# Designing a nanobody against a DUF2155 protein

The target is a DUF2155 domain-containing protein from Rhodobacterales.

Target sequence: MRILPVVVSAAICGVSAAWAQDALNAPGAIMRGLDAITGKVDQFEISVGETHEFGRLSILLSQCRYLPDNPATNSYAYVRIQDKNSTEVVFDAWMIASAPALSAMDHARYDVWLIRCRTDEVSSNGG

Starting nanobody, numbered sequentially along the chain: QVQLQESGGGLVQAGGSLRLSCAASGRTVSGFVMGWFRQAPGKEREFVAAVGPDPSSTYNADSVKGRFTISRDNAKNTVSLQMNSLKPEDTAVYYCAALDLNPRTLSLSIYWGQGTQVTVSS

The predicted pose of the binder on its target:
């Protein structure tokens, strides 16, 4: 009479598969600027590849990436900002819509931040 | 690939505290922006807190400011969320997220954990 080997219970590995989610490309970004001297606050749109001027700043948008789950908070923009008077690059990084303080531009007069990526054509060429 | 595993969720009375932890594996996440999001039933997933690659660089959503503190331990490849003064409206599934914002590759990938339930009873 041979001893039957013990069946090791199938380890149910609670597979904690982290969901990798690639961000989608957006055609542009919605941003906001503050001129701390005049108190002017503007909201403006920039298309990817275009440069937008806000006061003395030149803002180039290279990418805007978003998650479709909640685009209003899951938006990320790569921007390069140059102060036209000094020709100094004052920001060259990703901005995070949900956490603007983590990607704050260091400038004595201006503040610029990402509101969200422009995911749909809201302002069509209605001419 | 990055795998994220949350722990520390559970049931707590209003005014109580919980500490969530998120262990990352597969890759070192010291260069990532790490964050916590939450989703209550019938609502969209909302941002809670984030910490940059520099552990002193943190940001909290207004709804949790002053009550929640995010921190990271790069040596242990973990991120934590200390939740104090909990309210019933904090009840949600809490998700850890890892965000690789490497400008040189221009690629953007977001890794999510499975979530951990936090329930705050009145």
């Amino acid at each position: 009479m041979r001893i039957l080997p013990v069946v090791v219970s199938a380890a149910i590995c609670g597979v904690s598969a982290a969901w990798a989610q690639d961000a989608l490309n957006a055609p542009g970004a919605i941003m906001r600027g503050l001129d701390a001297i005049t108190g002017k606050v503007d909201q403006f749109e920039i298309s990817v590849g275009e440069t937008h001027e806000f006061g003395r700043l030149s803002i180039l948008l290279s990418q805007c990436r978003y998650l479709p789950d909640n685009p209003a908070t899951n938006s990320y923009a790569y921007v390069r900002i140059q102060d036209k008077n000094s020709t100094e690059v004052v920001f060259d990084a990703w901005m995070i819509a949900s956490a603007p303080a983590l990607s704050a531009m260091d400038h004595a007069r201006y503040d610029v931040w990402l509101i969200r990526c422009r995911t749909d054509e809201v302002s069509s060429n209605g001419g | 690939q990055v795998q994220l595993q949350e722990s520390g969720g559970g049931l707590v009375q209003a005014g109580g505290s919980l500490r969530l932890s998120c262990a990352a594996s597969g890759r070192t996440v010291s260069g990532f922006v790490m964050g916590w999001f939450r989703q209550a039933p019938g609502k969209e997933r909302e941002f809670v807190a984030a910490v940059g690659p520099d552990p002193s660089s943190t940001y909290n959503a207004d709804s949790v400011k002053g009550r929640f503190t995010i921190s990271r331990d790069n040596a242990k490849n973990t991120v934590s969320l200390q939740m104090n003064s909990l309210k019933p409206e904090d009840t949600a599934v809490y998700y850890c997220a890892a965000l690789d914002l490497n400008p040189r590759t221009l690629s953007l990938s977001i890794y999510w954990g499975q979530g951990t339930q936090v329930t705050v009873s009145s």

All structures and binding effects here are computed, not measured.

## Side chains across CDR2 and CDR3

Consider S107R+I110H, made on the starting nanobody as template. Binder S107 grazes target R65, while I110 lies against target L67 and shares a backbone hydrogen bond with Q21. Does the pair raise, lower or preserve predicted binding?

It lowers it. The variant cannot be placed reliably, so new contacts are unknown, but polar histidine may suit target L67 less well than isoleucine.

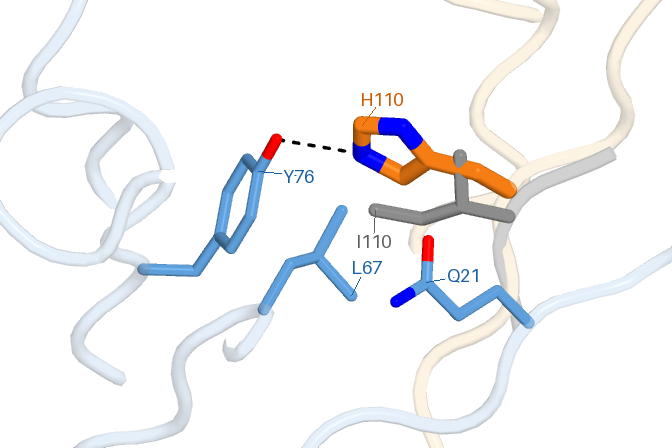
I110H near target Q21, L67 and Y76, with the old side chain gray, the new one orange and target residues blue. In every panel, a dashed line is a polar contact in that particular model; the description keeps to bonds found in a majority of the models.

I'm deciding whether to order A50Q+L108K. Binder A50 brushes target A99 and L102, and L108 rests on target A23, R65 and Y76. Is the variant predicted to bind better or worse than the template?

Worse, and its placement is uncertain. Lysine may be repelled by target R65, or glutamine may crowd the space around binder position 50.

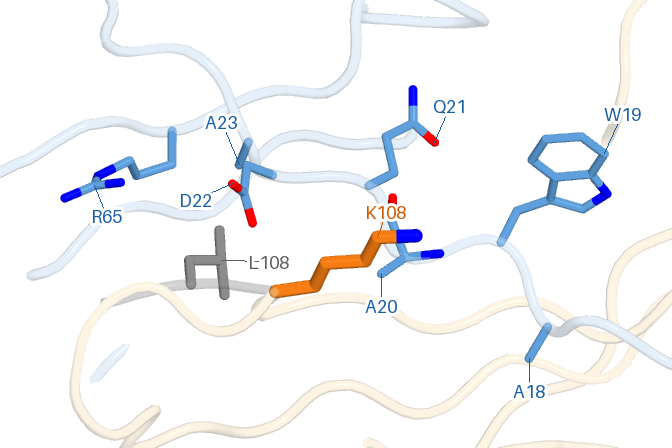
L108K, overlaid on the template's pose, near target Q21, A23 and R65.

Binder Y59 lies along target S98 through A101, and L101 meets target W94 and I96. What is the predicted outcome of Y59F+L101P?

Impaired binding, with no dependable pose. Proline could sacrifice hydrophobic contact and bend CDR3, though this variant cannot separate the two changes.

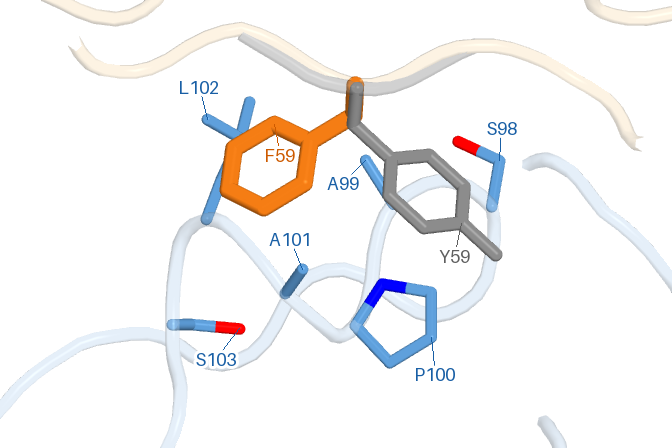
Y59F, overlaid on the template's pose, beside target S98 through S103.

Binder L101 touches target W94 and I96, and L108 touches target A23, R65 and Y76. After L101W+L108M, is binding predicted to be more or less avid?

Much less avid, it seems, and no clear pose emerges. Both replacements are hydrophobic, which suggests that size and shape matter at one or both sites.

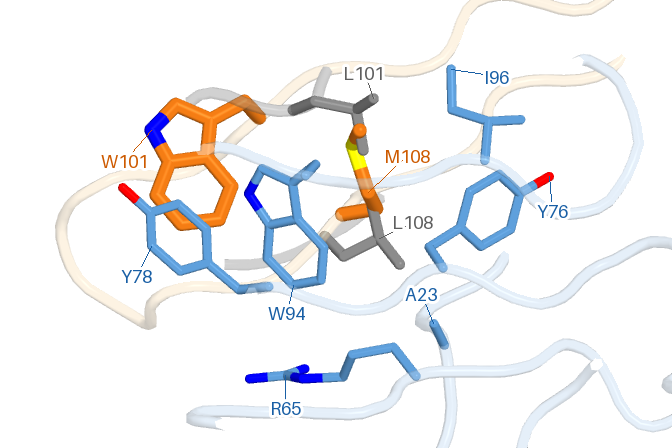
L101W+L108M, overlaid on the template's pose, near target R65, Y76, W94 and I96.

L108R+I110V alters the binder leucine beside target R65 and Y76 and the isoleucine on target L67. True or false: predicted binding strengthens?

False; it gets far weaker, and the complex is unresolved. Arginine would bring positive charge near target R65, and the shorter valine might cover L67 less fully.

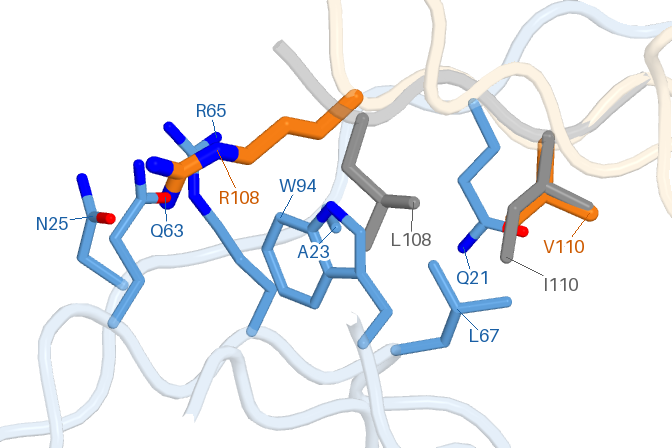
L108R+I110V, overlaid on the template's pose, near target Q21, R65 and L67.

Binder A50 just reaches target A99 and L102, while Y59 covers target S98 through A101. Does A50R+Y59F bring stronger predicted binding than the template's?

No, binding weakens sharply. There is no reliable structure to inspect, but arginine may be too bulky for the alanine's place.

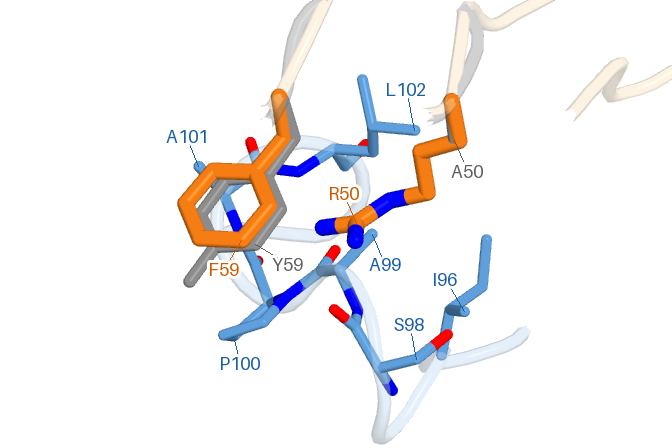
A50R+Y59F, overlaid on the template's pose, near target I96 and S98 through L102.

Consider L106T+L108D. The backbone of binder L106 hydrogen-bonds to target Q63, and L108 sits against target A23, R65 and Y76. Does predicted binding rise, fall or hold?

It falls steeply, leaving no trustworthy pose. Aspartate could in principle pair with target R65, but losing leucine's nonpolar bulk may cost more. The threonine could also contribute.

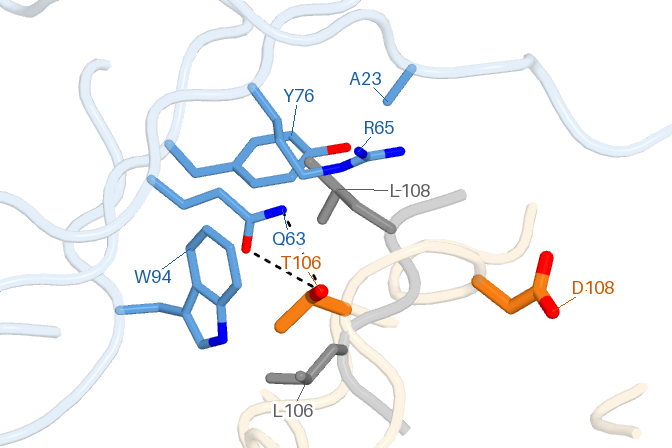
L106T+L108D near target Q63, R65 and Y76.

## CDR3 near target Y78 and Q63

I'm weighing an order for P103A+S109N. Binder P103 skims target Y78, and S109 has no lasting target contact. Should I expect better or worse binding?

Far worse, by prediction, with the placement in doubt. These sparse contacts do not explain the drop, though an altered CDR3 shape might.

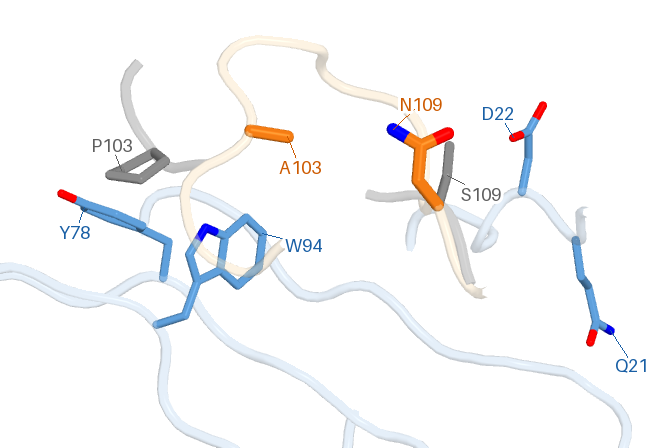
P103A+S109N, overlaid on the template's pose, near target Q21, D22, Y78 and W94.

Binder R104 makes no consistent target contact, and L106 bonds through its backbone to target Q63. How would you characterise the outcome of R104V+L106K?

Greatly improved predicted binding, and this variant becomes the template. Binder K106 keeps the Q63 bond and now lies against target Y78, while V104 still lacks a steady partner. Binder N102 also gains a backbone hydrogen bond to target W94. Lysine's long chain and charged tip suit an aromatic neighbour, and the loop may settle more closely, but either change could be responsible.

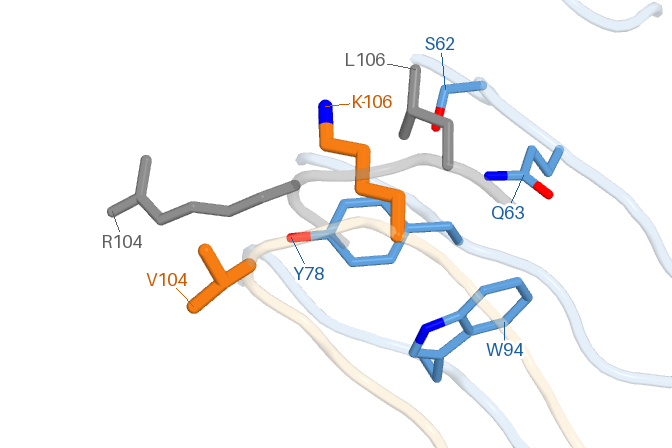
R104V+L106K near target Q63, Y78 and W94.

## CDR2 beside target S98 through L102

Binder V51 grazes target L102, and Y59 rests along target S98 through A101. After V51I+Y59F, is the new template expected to bind more or less avidly?

Apparently neither; predicted binding is about the same, so the template stays. I51 and F59 keep the same contacts. The tyrosine hydroxyl thus looks dispensable, which points toward L101P and A50R as the causes of the earlier losses involving Y59F.

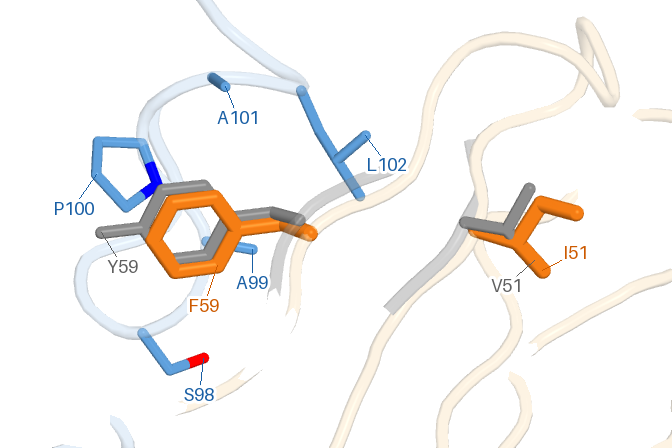
V51I+Y59F beside target S98 through L102.

Binder A50 lightly touches target A99 and L102, and T58 also brushes that L102. True or false: A50T+T58N strengthens predicted binding?

False; it gets weaker. Both new residues keep the same faint contacts, which leaves the loss unexplained. Every larger residue tried at binder position 50 accompanies a drop, so space there may be tight.

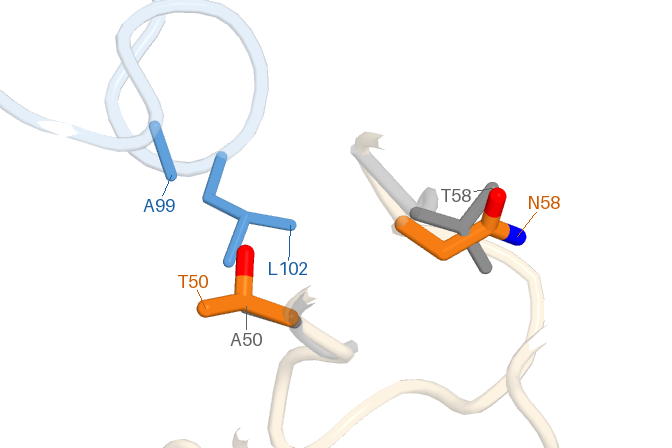
A50T+T58N near target A99 and L102.

## The CDR3 loop and its neighbours

In the current template, binder L108 nestles against target Y76 and W94, and Y111 rests on target A20. Does L108N+Y111F bring about stronger predicted binding?

No, binding weakens greatly, and no dependable complex emerges. Polar asparagine is probably a poor partner for two aromatic rings, although losing the Y111 hydroxyl may matter too.

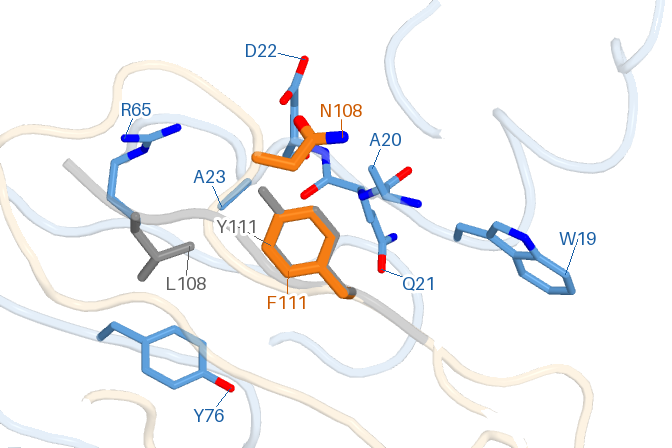
L108N+Y111F, overlaid on the template's pose, near target A20, R65 and Y76.

Consider L108I+I110P. Binder L108 contacts target Y76 and W94, while I110 contacts target L67 and Y76 and pairs with the Q21 backbone. Is predicted binding raised, lowered or preserved?

Lowered, by a wide margin, and the pose is uncertain. Proline lacks an amide hydrogen and could disrupt the backbone pairing. Isoleucine also branches closer to the backbone than leucine and may fit position 108 poorly.

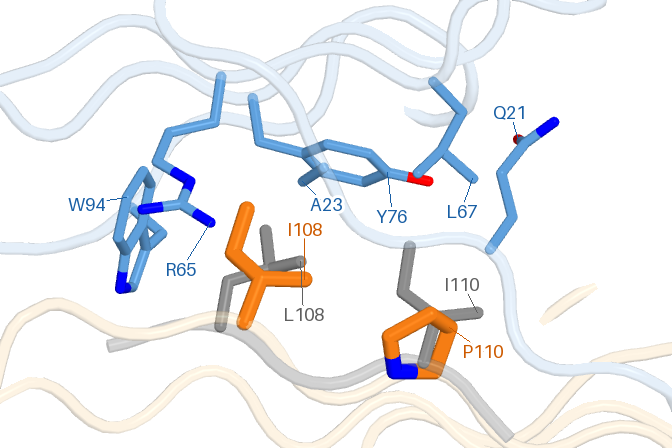
L108I+I110P near target Q21, L67, Y76 and W94.

I'm considering ordering G52P+Y111P. Binder G52 just reaches target L102, and Y111 lies on target A20. Is the variant predicted to bind better or worse than the template?

Much worse, with no reliable placement. Proline could strain CDR2 where glycine allows freedom, or distort the stretch where binder I110 and W112 pair with the target backbone.

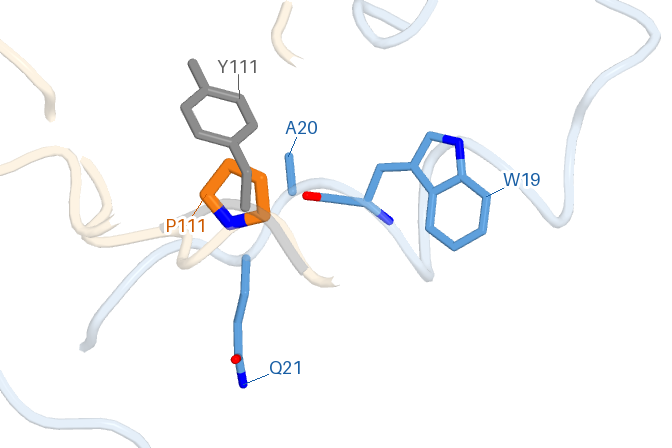
Y111P, overlaid on the template's pose, beside target W19, A20 and Q21.

Binder L99 leans on target Y76, and the backbone of P103 now hydrogen-bonds to target Y78. What is the predicted outcome of L99I+P103T?

Improved binding, so both changes join the template. Binder I99 still meets Y76, while T103 keeps the hydrogen bond and adds close contact with target Y78 and A93. Binder V33 loses its contact with target I96. The added packing at position 103 may outweigh that loss, though neither change is tested alone.

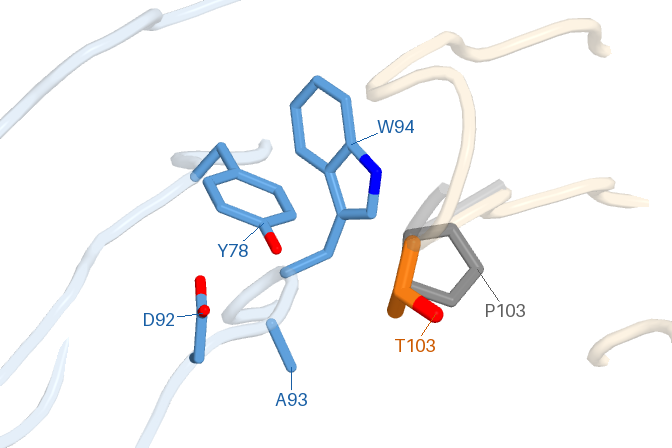
P103T near target Y78, D92, A93 and W94.

## The whole interface

The best design overall carries L99I+P103T+R104V+L106K and is predicted to bind far better than the starting nanobody. Confidence in its modelled interface is moderate.

Final sequence: QVQLQESGGGLVQAGGSLRLSCAASGRTVSGFVMGWFRQAPGKEREFVAAVGPDPSSTYNADSVKGRFTISRDNAKNTVSLQMNSLKPEDTAVYYCAAIDLNTVTKSLSIYWGQGTQVTVSS

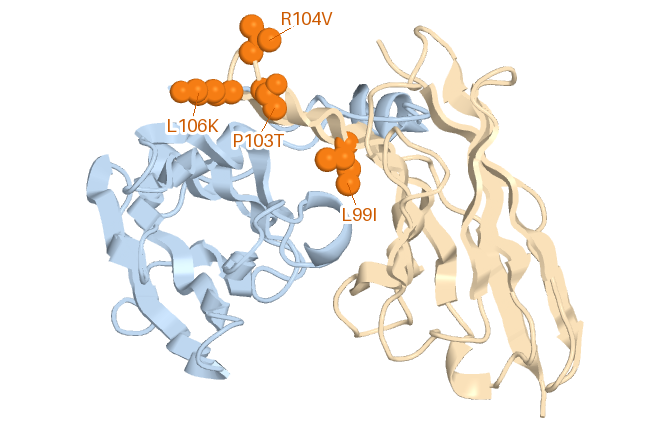
The final complex, with the target pale blue, the binder pale orange and side chains that differ from the start as orange spheres.

What does this target want from a binder?

The predictions favor a CDR3 fitted closely to target Y76, Y78 and W94. Aliphatic side chains at binder positions 99, 101, 108 and 110 gather around Y76 and between them reach target W94, I96 and L67. Binder T103 and K106 lie against Y78, each favored alongside a partner change, I99 and V104 respectively.

Backbone hydrogen bonds also carry the modelled interface. Binder N102 and S107 bond to target W94, T103 to Y78, K106 to Q63, I110 to Q21 and W112 to W19. Elsewhere, binder R45 forms a salt bridge with target D69, and an aromatic ring at binder position 59 covers target S98 through A101, with tyrosine or phenylalanine apparently serving alike.

Because changes come in pairs, cautions about single positions are inferences. The predictions favor keeping leucine at binder position 108, where charged, polar and other hydrophobic replacements all accompany losses. They also favor keeping L101, I110 and the small A50, and avoiding new prolines at binder positions 52, 101, 110 and 111.